# A nanobody against the Phytoplasma citrate lyase acyl carrier protein

## The starting interface

The starting design is a 120-residue nanobody (VHH) directed at the citrate lyase acyl carrier protein of Phytoplasma, or possibly one domain of it.

Target: MINNNKSNPIIKRAFCGSLNSSDCLVTIEPNLADIIQIFIQSPFEKQFGEQMRTLTLKILKDNNVTSCKVLIQDQGALEIVLKSRILVALERSKS

Starting design: EVQLVESGGGLVQPGGSLRLSCTTSTSTFSRYIMGWYRQAPGKQRELVASIGNDGNAYYADSMKGRFTISRDNARNTVFLEMNNLTTEDTAVYYCNALGEEDPDEQSDYWGQGTQVTVSS

Predicted structure:
Amino acid sequence: MINNNKSNPIIKRAFCGSLNSSDCLVTIEPNLADIIQIFIQSPFEKQFGEQMRTLTLKILKDNNVTSCKVLIQDQGALEIVLKSRILVALERSKS
Amino acid sequence: EVQLVESGGGLVQPGGSLRLSCTTSTSTFSRYIMGWYRQAPGKQRELVASIGNDGNAYYADSMKGRFTISRDNARNTVFLEMNNLTTEDTAVYYCNALGEEDPDEQSDYWGQGTQVTVSS
């Protein structure tokens, strides 16, 4: 039995954010591999990479996403900024 | 509609250098986040470098120190300088332009790509 019998697929590449200081650029796109892949590029990856990854995965799972590629290009965004960029990019990827 | 035209690809020996250029057709070039991506046969497309409209640049970890992205807003051109090339850098390189006109309208343009082949 499949644990999630309802999915909310990513249908197009979308993005939100910028490469400005204290911001991040989040890009979400379809993944043919039918898995979630998260790529994080940040000058603070050693310090905050696991936190960013965990947050991103939680948001995707809470929104019933089972397959996508997410690229996070971080320039020192606070967690609330990252969360906002992910949610907006996710919304844009479905429309 | 924005058209992106890449140039500068070609065949080079390991340890060599190439400079890629991407020229846009739009007078609004300075509003775009520009990027270089690459795709080797049978591999997924991956980010190489990005540069924001204010000039901040990001590089994938494997390219850091070898590649330099820059932009010339007066000439509507973005560049990728690639040094110390290896066979692992063999791929089609694509120029990308991202723009956000308002919350519900965004632009995501790709060039046709330019082949880079690193072979001894």

Numbering is sequential along each chain and follows no antibody scheme. All structures and binding outcomes here are computed, and none is measured.

The binder lies across the target's strands and neighboring loops. Its CDR2 meets target L19 and the stretch from Q73 to Q75, while I33 in CDR1 rests on target L25. CDR3 covers target F15 and forms salt bridges with R13 and R92. The framework also takes part: binder Y37 and W110 engage target R13, R45 pairs with target E29, and L47 lies against target L71 and Q73.

Each candidate is built on the baseline, the best design so far, and compared with it.

## CDR2 and CDR3 across the target's strands

The first candidate is L98K/G99L in CDR3. Binder L98 packs against target F15, which G99 only grazes. In summary, predicted binding moves downward, and the starting design remains the baseline. K98 still reaches F15 but brings a positive charge near target R13, so repulsion is a plausible cause. L99 stays at the margin of F15.

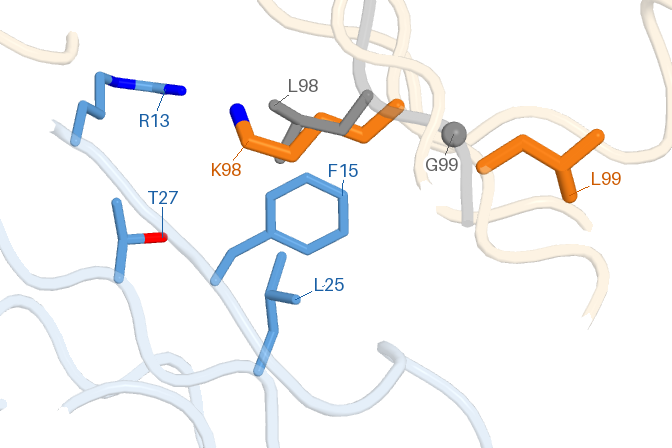
L98K/G99L near target R13, F15 and L25, with old side chains in gray, new ones in orange and target residues in blue. In every panel, a dashed line is a polar contact in that particular model; the text counts only contacts that most of the models share.

Y58I/D108E alters CDR2 and CDR3. Binder Y58 lies on target L19 and Q73 to Q75, hydrogen bonding to the backbone of D74 and Q75, while D108 forms a salt bridge with target R13. The computed call is an improvement, and both mutations enter the baseline. I58 gives up the hydrogen bonds and sits against L19, Q41 and Q73, while E108 keeps the bridge. A compact hydrophobe may fit better at 58, or glutamate may reach R13 more comfortably, but the pair cannot separate these effects.

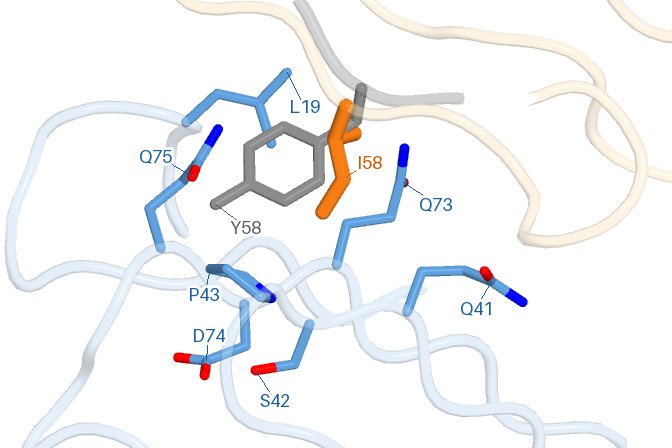
Y58I among target L19, Q41, Q73, D74 and Q75.

In S50D/Q106D, binder S50 in CDR2 starts out hydrogen bonded to target Q73. Q106 in CDR3 lies against target F15 and R92 and bonds to the F15 backbone. Taken together, the mutations appear to strongly disfavor binding in the model and are dropped. No reliable pose emerges. Burying carboxylates beside hydrophobic residues could be costly at either site.

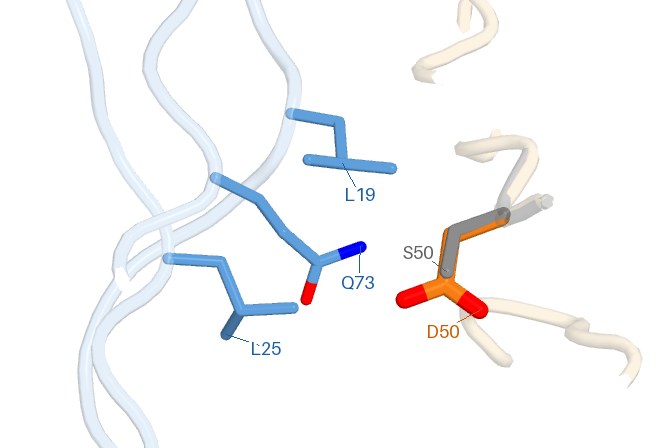
S50D overlaid on the baseline pose, near target L19, L25 and Q73.

I58L/P103W changes the isoleucine that touches target L19, Q41 and Q73, and a CDR3 proline whose backbone bonds to target R92. This binder is predicted to roughly match the baseline, which stays in place. L58 shifts toward Q73 and Q75, and W103 keeps the bond to R92. A backbone contact needs no particular side chain, which may explain the tolerance.

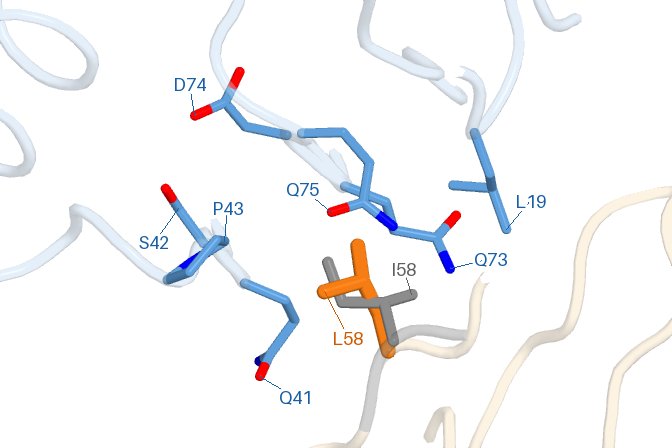
I58L beside target L19, Q41, Q73 and Q75.

## CDR1 and the CDR3 contacts with R13, F15 and R92

I33P/E100W replaces binder I33, which rests on target L19 and L25, and E100, the salt-bridge partner of target R92. The direction of predicted binding is sharply downward, and neither mutation is kept. The complex cannot be placed with confidence. Proline may distort the backbone at the base of CDR1, and tryptophan cannot supply the charge pair.

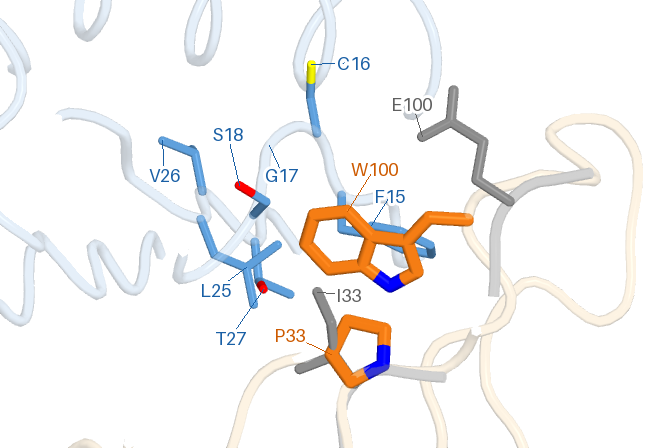
I33P/E100W overlaid on the baseline pose, near target F15, G17, S18 and L25.

L98M/E108D changes the binder leucine on target F15 and L25 and shortens the acid paired with target R13. Binding is called much weaker in the prediction, so the baseline holds. There is no trustworthy pose to inspect. Aspartate bridged to R13 in the starting design, which casts suspicion on the more flexible methionine, though the shorter acid may also contribute.

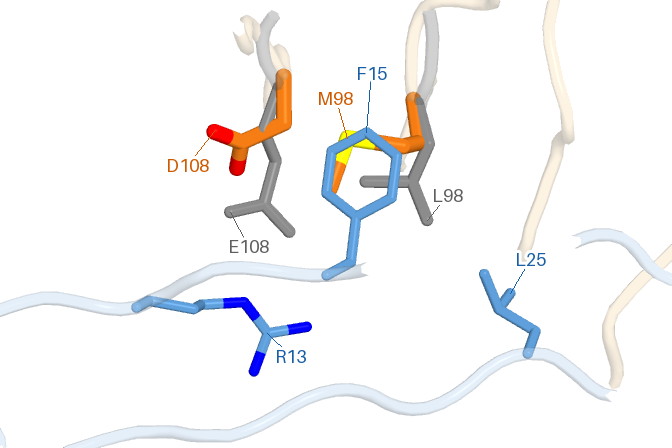
L98M/E108D overlaid on the baseline pose, near target R13, F15 and L25.

S50A/L98Y removes the binder hydroxyl that bonds to target Q73 and puts a ring in place of the leucine on F15 and L25. As a pair, these appear highly unfavorable for modelled binding and are set aside. The pose becomes uncertain. The missing hydrogen bond, crowding at 98, or both could be responsible.

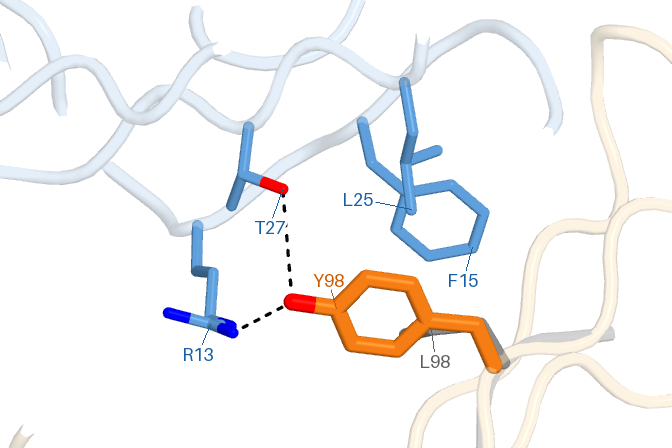
L98Y near target R13, F15, L25 and T27.

Q106L replaces the binder glutamine that lies on target F15 and R92 and bonds to the F15 backbone. The candidate is expected to bind about as well as the baseline and is not adopted. L106 loses the hydrogen bond but packs against A14, F15 and R92, suggesting that nonpolar contact can make up for it.

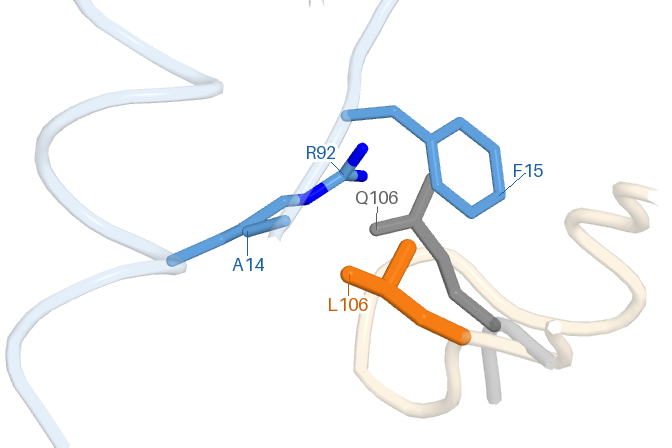
Q106L against target A14, F15 and R92.

E100W now comes alone, replacing the binder glutamate that pairs with target R92. Predicted binding falls steeply, and E100 stays. Again no dependable pose forms, so this mutation is enough to disrupt the modelled complex without I33P. Loss of the salt bridge is a likely reason, perhaps compounded by the bulk of the indole.

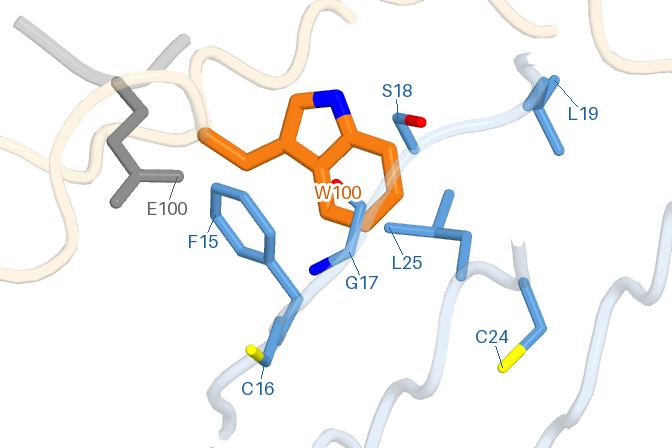
E100W overlaid on the baseline pose, near target F15, G17, S18 and L25.

Q106T/E108W changes the binder's glutamine on target F15 and R92 along with its glutamate on R13. The computed verdict is much weaker binding, and the pair is discarded. T106 only brushes target A14. W108 lies against R13 and T27 without a salt bridge, and binder Y37 loses its hydrogen bond to R13. The short threonine seems to leave a gap while the arginine loses its polar partners.

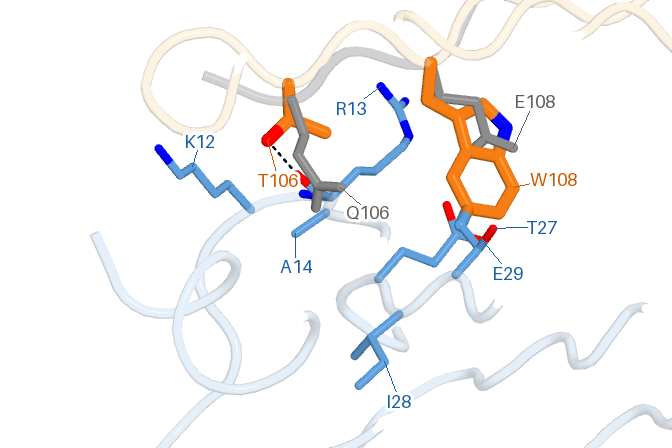
Q106T/E108W near target R13, A14, T27 and E29, with the baseline binder overlaid on the new pose.

## The patch around L19, L25 and Q73

I33L/N56D makes two conservative changes. Binder I33 contacts target L19 and L25, and N56 in CDR2 hydrogen bonds to the L19 backbone. Together they appear to disfavor predicted binding heavily, and neither is retained. No pose is well supported. Aspartate lacks the donor group of asparagine, which would matter if the partner is a carbonyl, and leucine branches differently from isoleucine.

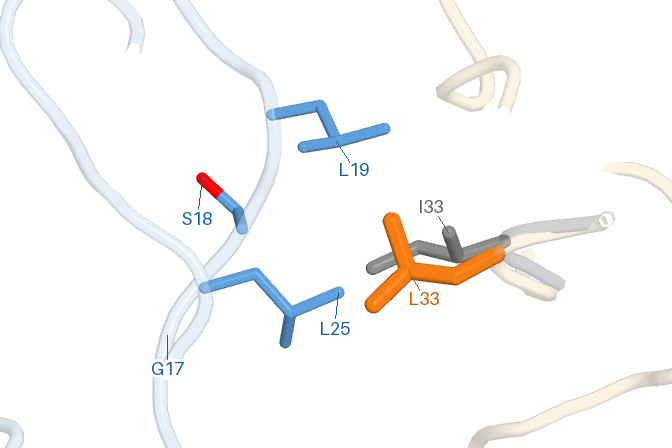
I33L overlaid on the baseline pose, near target G17, S18, L19 and L25.

S50L/E100R replaces the binder's partners for target Q73 and R92. This candidate falls far short of the baseline in predicted binding and is dropped. L50 touches L19 in place of bonding to Q73, and R100 puts a like charge beside R92. Binder I33, Q44 and L47 also lose contacts with target L19, K69 and L71, respectively. Repulsion and extra bulk may both unsettle the interface.

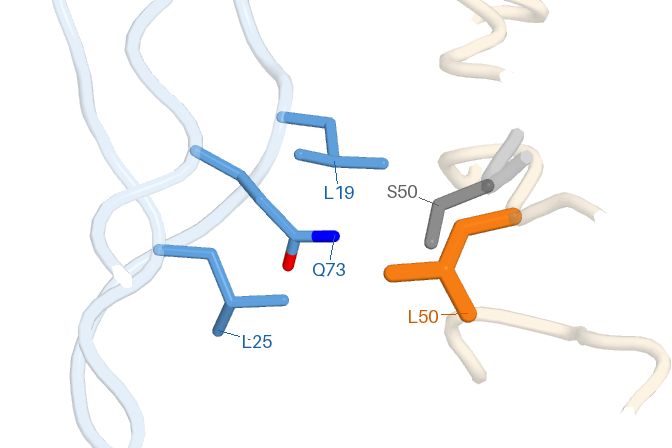
S50L near target L19, L25 and Q73.

S50V isolates the binder serine that bonds to target Q73. Modelled binding drops sharply, so serine stays. V50 presses on L19, while binder I33 loses L19 and L47 loses Q73. New packing of binder N56 on L19 and Q106 on A14 does not compensate. The site seems to need both the hydroxyl and the small size of serine.

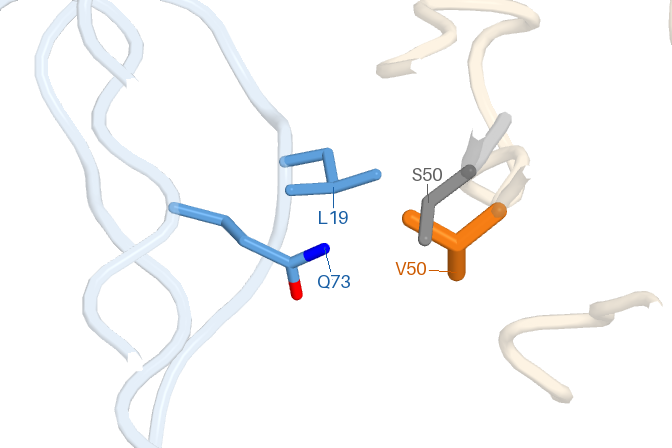
S50V beside target L19 and Q73.

S50I/L98F enlarges both the binder serine at target Q73 and the leucine on F15 and L25. The predicted call is greatly weakened binding, leaving the baseline unchanged. The pose is too uncertain to read. Isoleucine probably shares the difficulty seen with valine, so the effect of F98 remains unresolved.

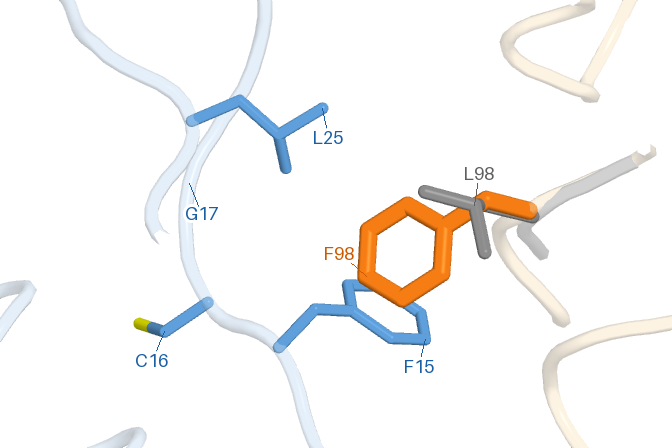
L98F overlaid on the baseline pose, near target F15, G17 and L25.

## The CDR flanks and their neighbors

T28D/S107Y changes binder T28 in CDR1, which has no steady target contact, and S107 in CDR3, which skims target F15. Taken as a pair, they appear to favor binding in the prediction, and both join the baseline. D28 remains out of steady contact and Y107 remains marginal, although framework Q44 gains a hydrogen bond to target Q37. The mutated residues' own contacts do not explain the gain.

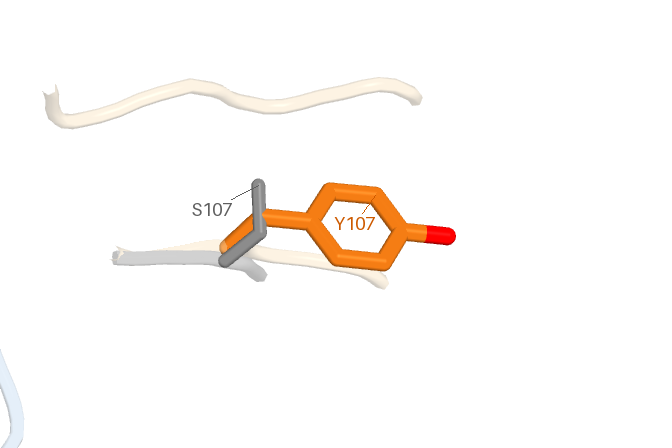
S107Y, with no target residue close enough to be drawn.

G52A/L98V adds a methyl to a CDR2 glycine that just reaches target L19, and shortens the binder leucine on F15 and L25. This binder is predicted to underperform the baseline by a wide margin and is not kept. A52 packs on L19, and V98 holds F15 but loses L25. Binder I33 also loses L25, and the hydrogen bonds from binder N56 to L19 and Q106 to R92 disappear. Alanine may nudge the L19 loop, while valine may underfill its site.

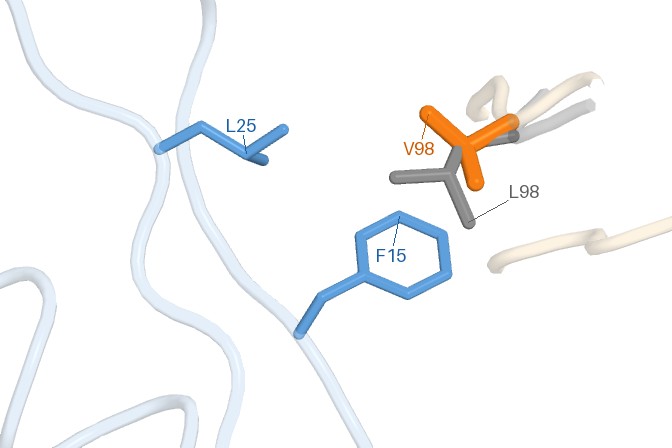
L98V beside target F15 and L25.

G99L returns alone, at a CDR3 glycine with only glancing contact to target F15. The direction of predicted binding is upward, and the mutation enters the baseline. L99 hardly touches F15 either, so the benefit may come from restricting a flexible loop. This points to L98K as the liability in the first candidate, although the baseline has since changed.

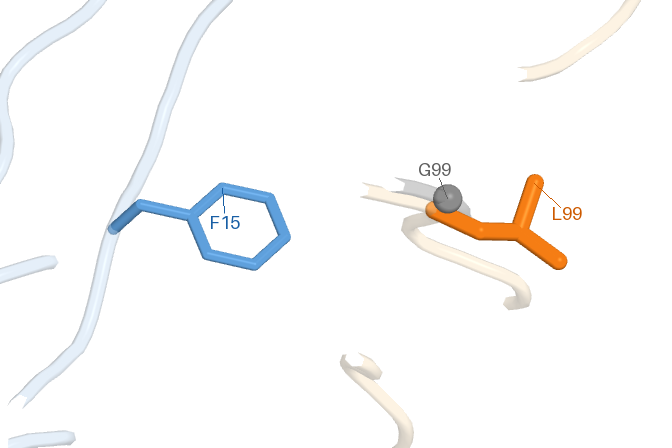
G99L near target F15.

A57L/E108K enlarges a CDR2 alanine at the edge of target Q75 and reverses the binder charge paired with target R13. The computed call is far weaker binding, and both mutations are left out. No convincing pose remains. Lysine facing arginine is the likelier cause, though L57 is not tested separately.

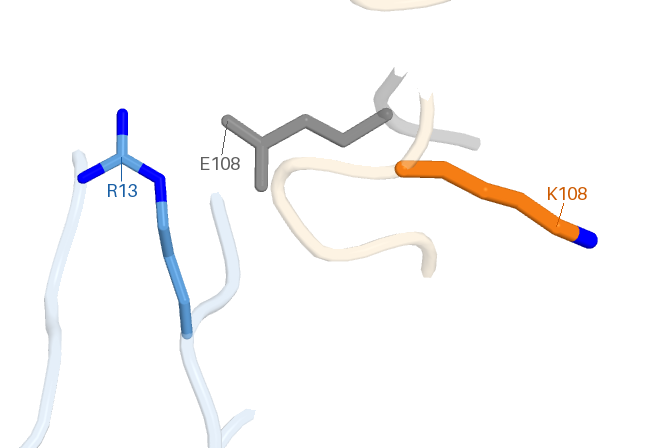
E108K overlaid on the baseline pose, beside target R13.

## The assembled interface

The best design carries T28D/Y58I/G99L/S107Y/D108E. It has a confidently modelled interface and is predicted to bind far better than the starting design.

Final design: EVQLVESGGGLVQPGGSLRLSCTTSTSDFSRYIMGWYRQAPGKQRELVASIGNDGNAIYADSMKGRFTISRDNARNTVFLEMNNLTTEDTAVYYCNALLEEDPDEQYEYWGQGTQVTVSS

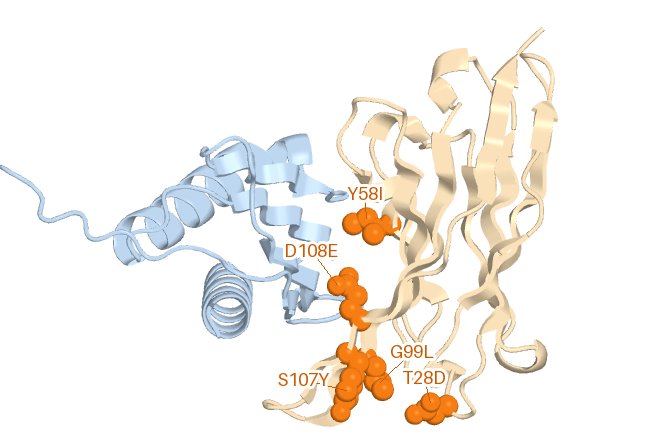
The whole final complex, with the target in pale blue, the binder in pale orange and side chains that differ from the start as orange spheres.

The predictions favor acidic partners for the target's two interface arginines: binder E100 for R92 and E108 for R13, with Y37 and W110 also engaging R13. Between them, target F15 and L25 appear to suit leucine at binder 98. Every candidate replacing it fares worse, though each carries a second mutation.

Around target L19 and Q73, the models favor a small hydrogen-bonding serine at binder 50, alongside I33, N56 and an aliphatic residue at 58. Framework Q44, R45 and L47 extend the interface over target Q37, K69, E29 and L71. Binder 106 accepts glutamine or leucine, and 103, which contacts through its backbone, appears tolerant. At the margins, L99 and the D28/Y107 pair improve predicted binding with little direct contact.

The predictions argue against new positive charge near target R13 or R92, tryptophan in place of either glutamate, and hydrophobic replacements for binder S50.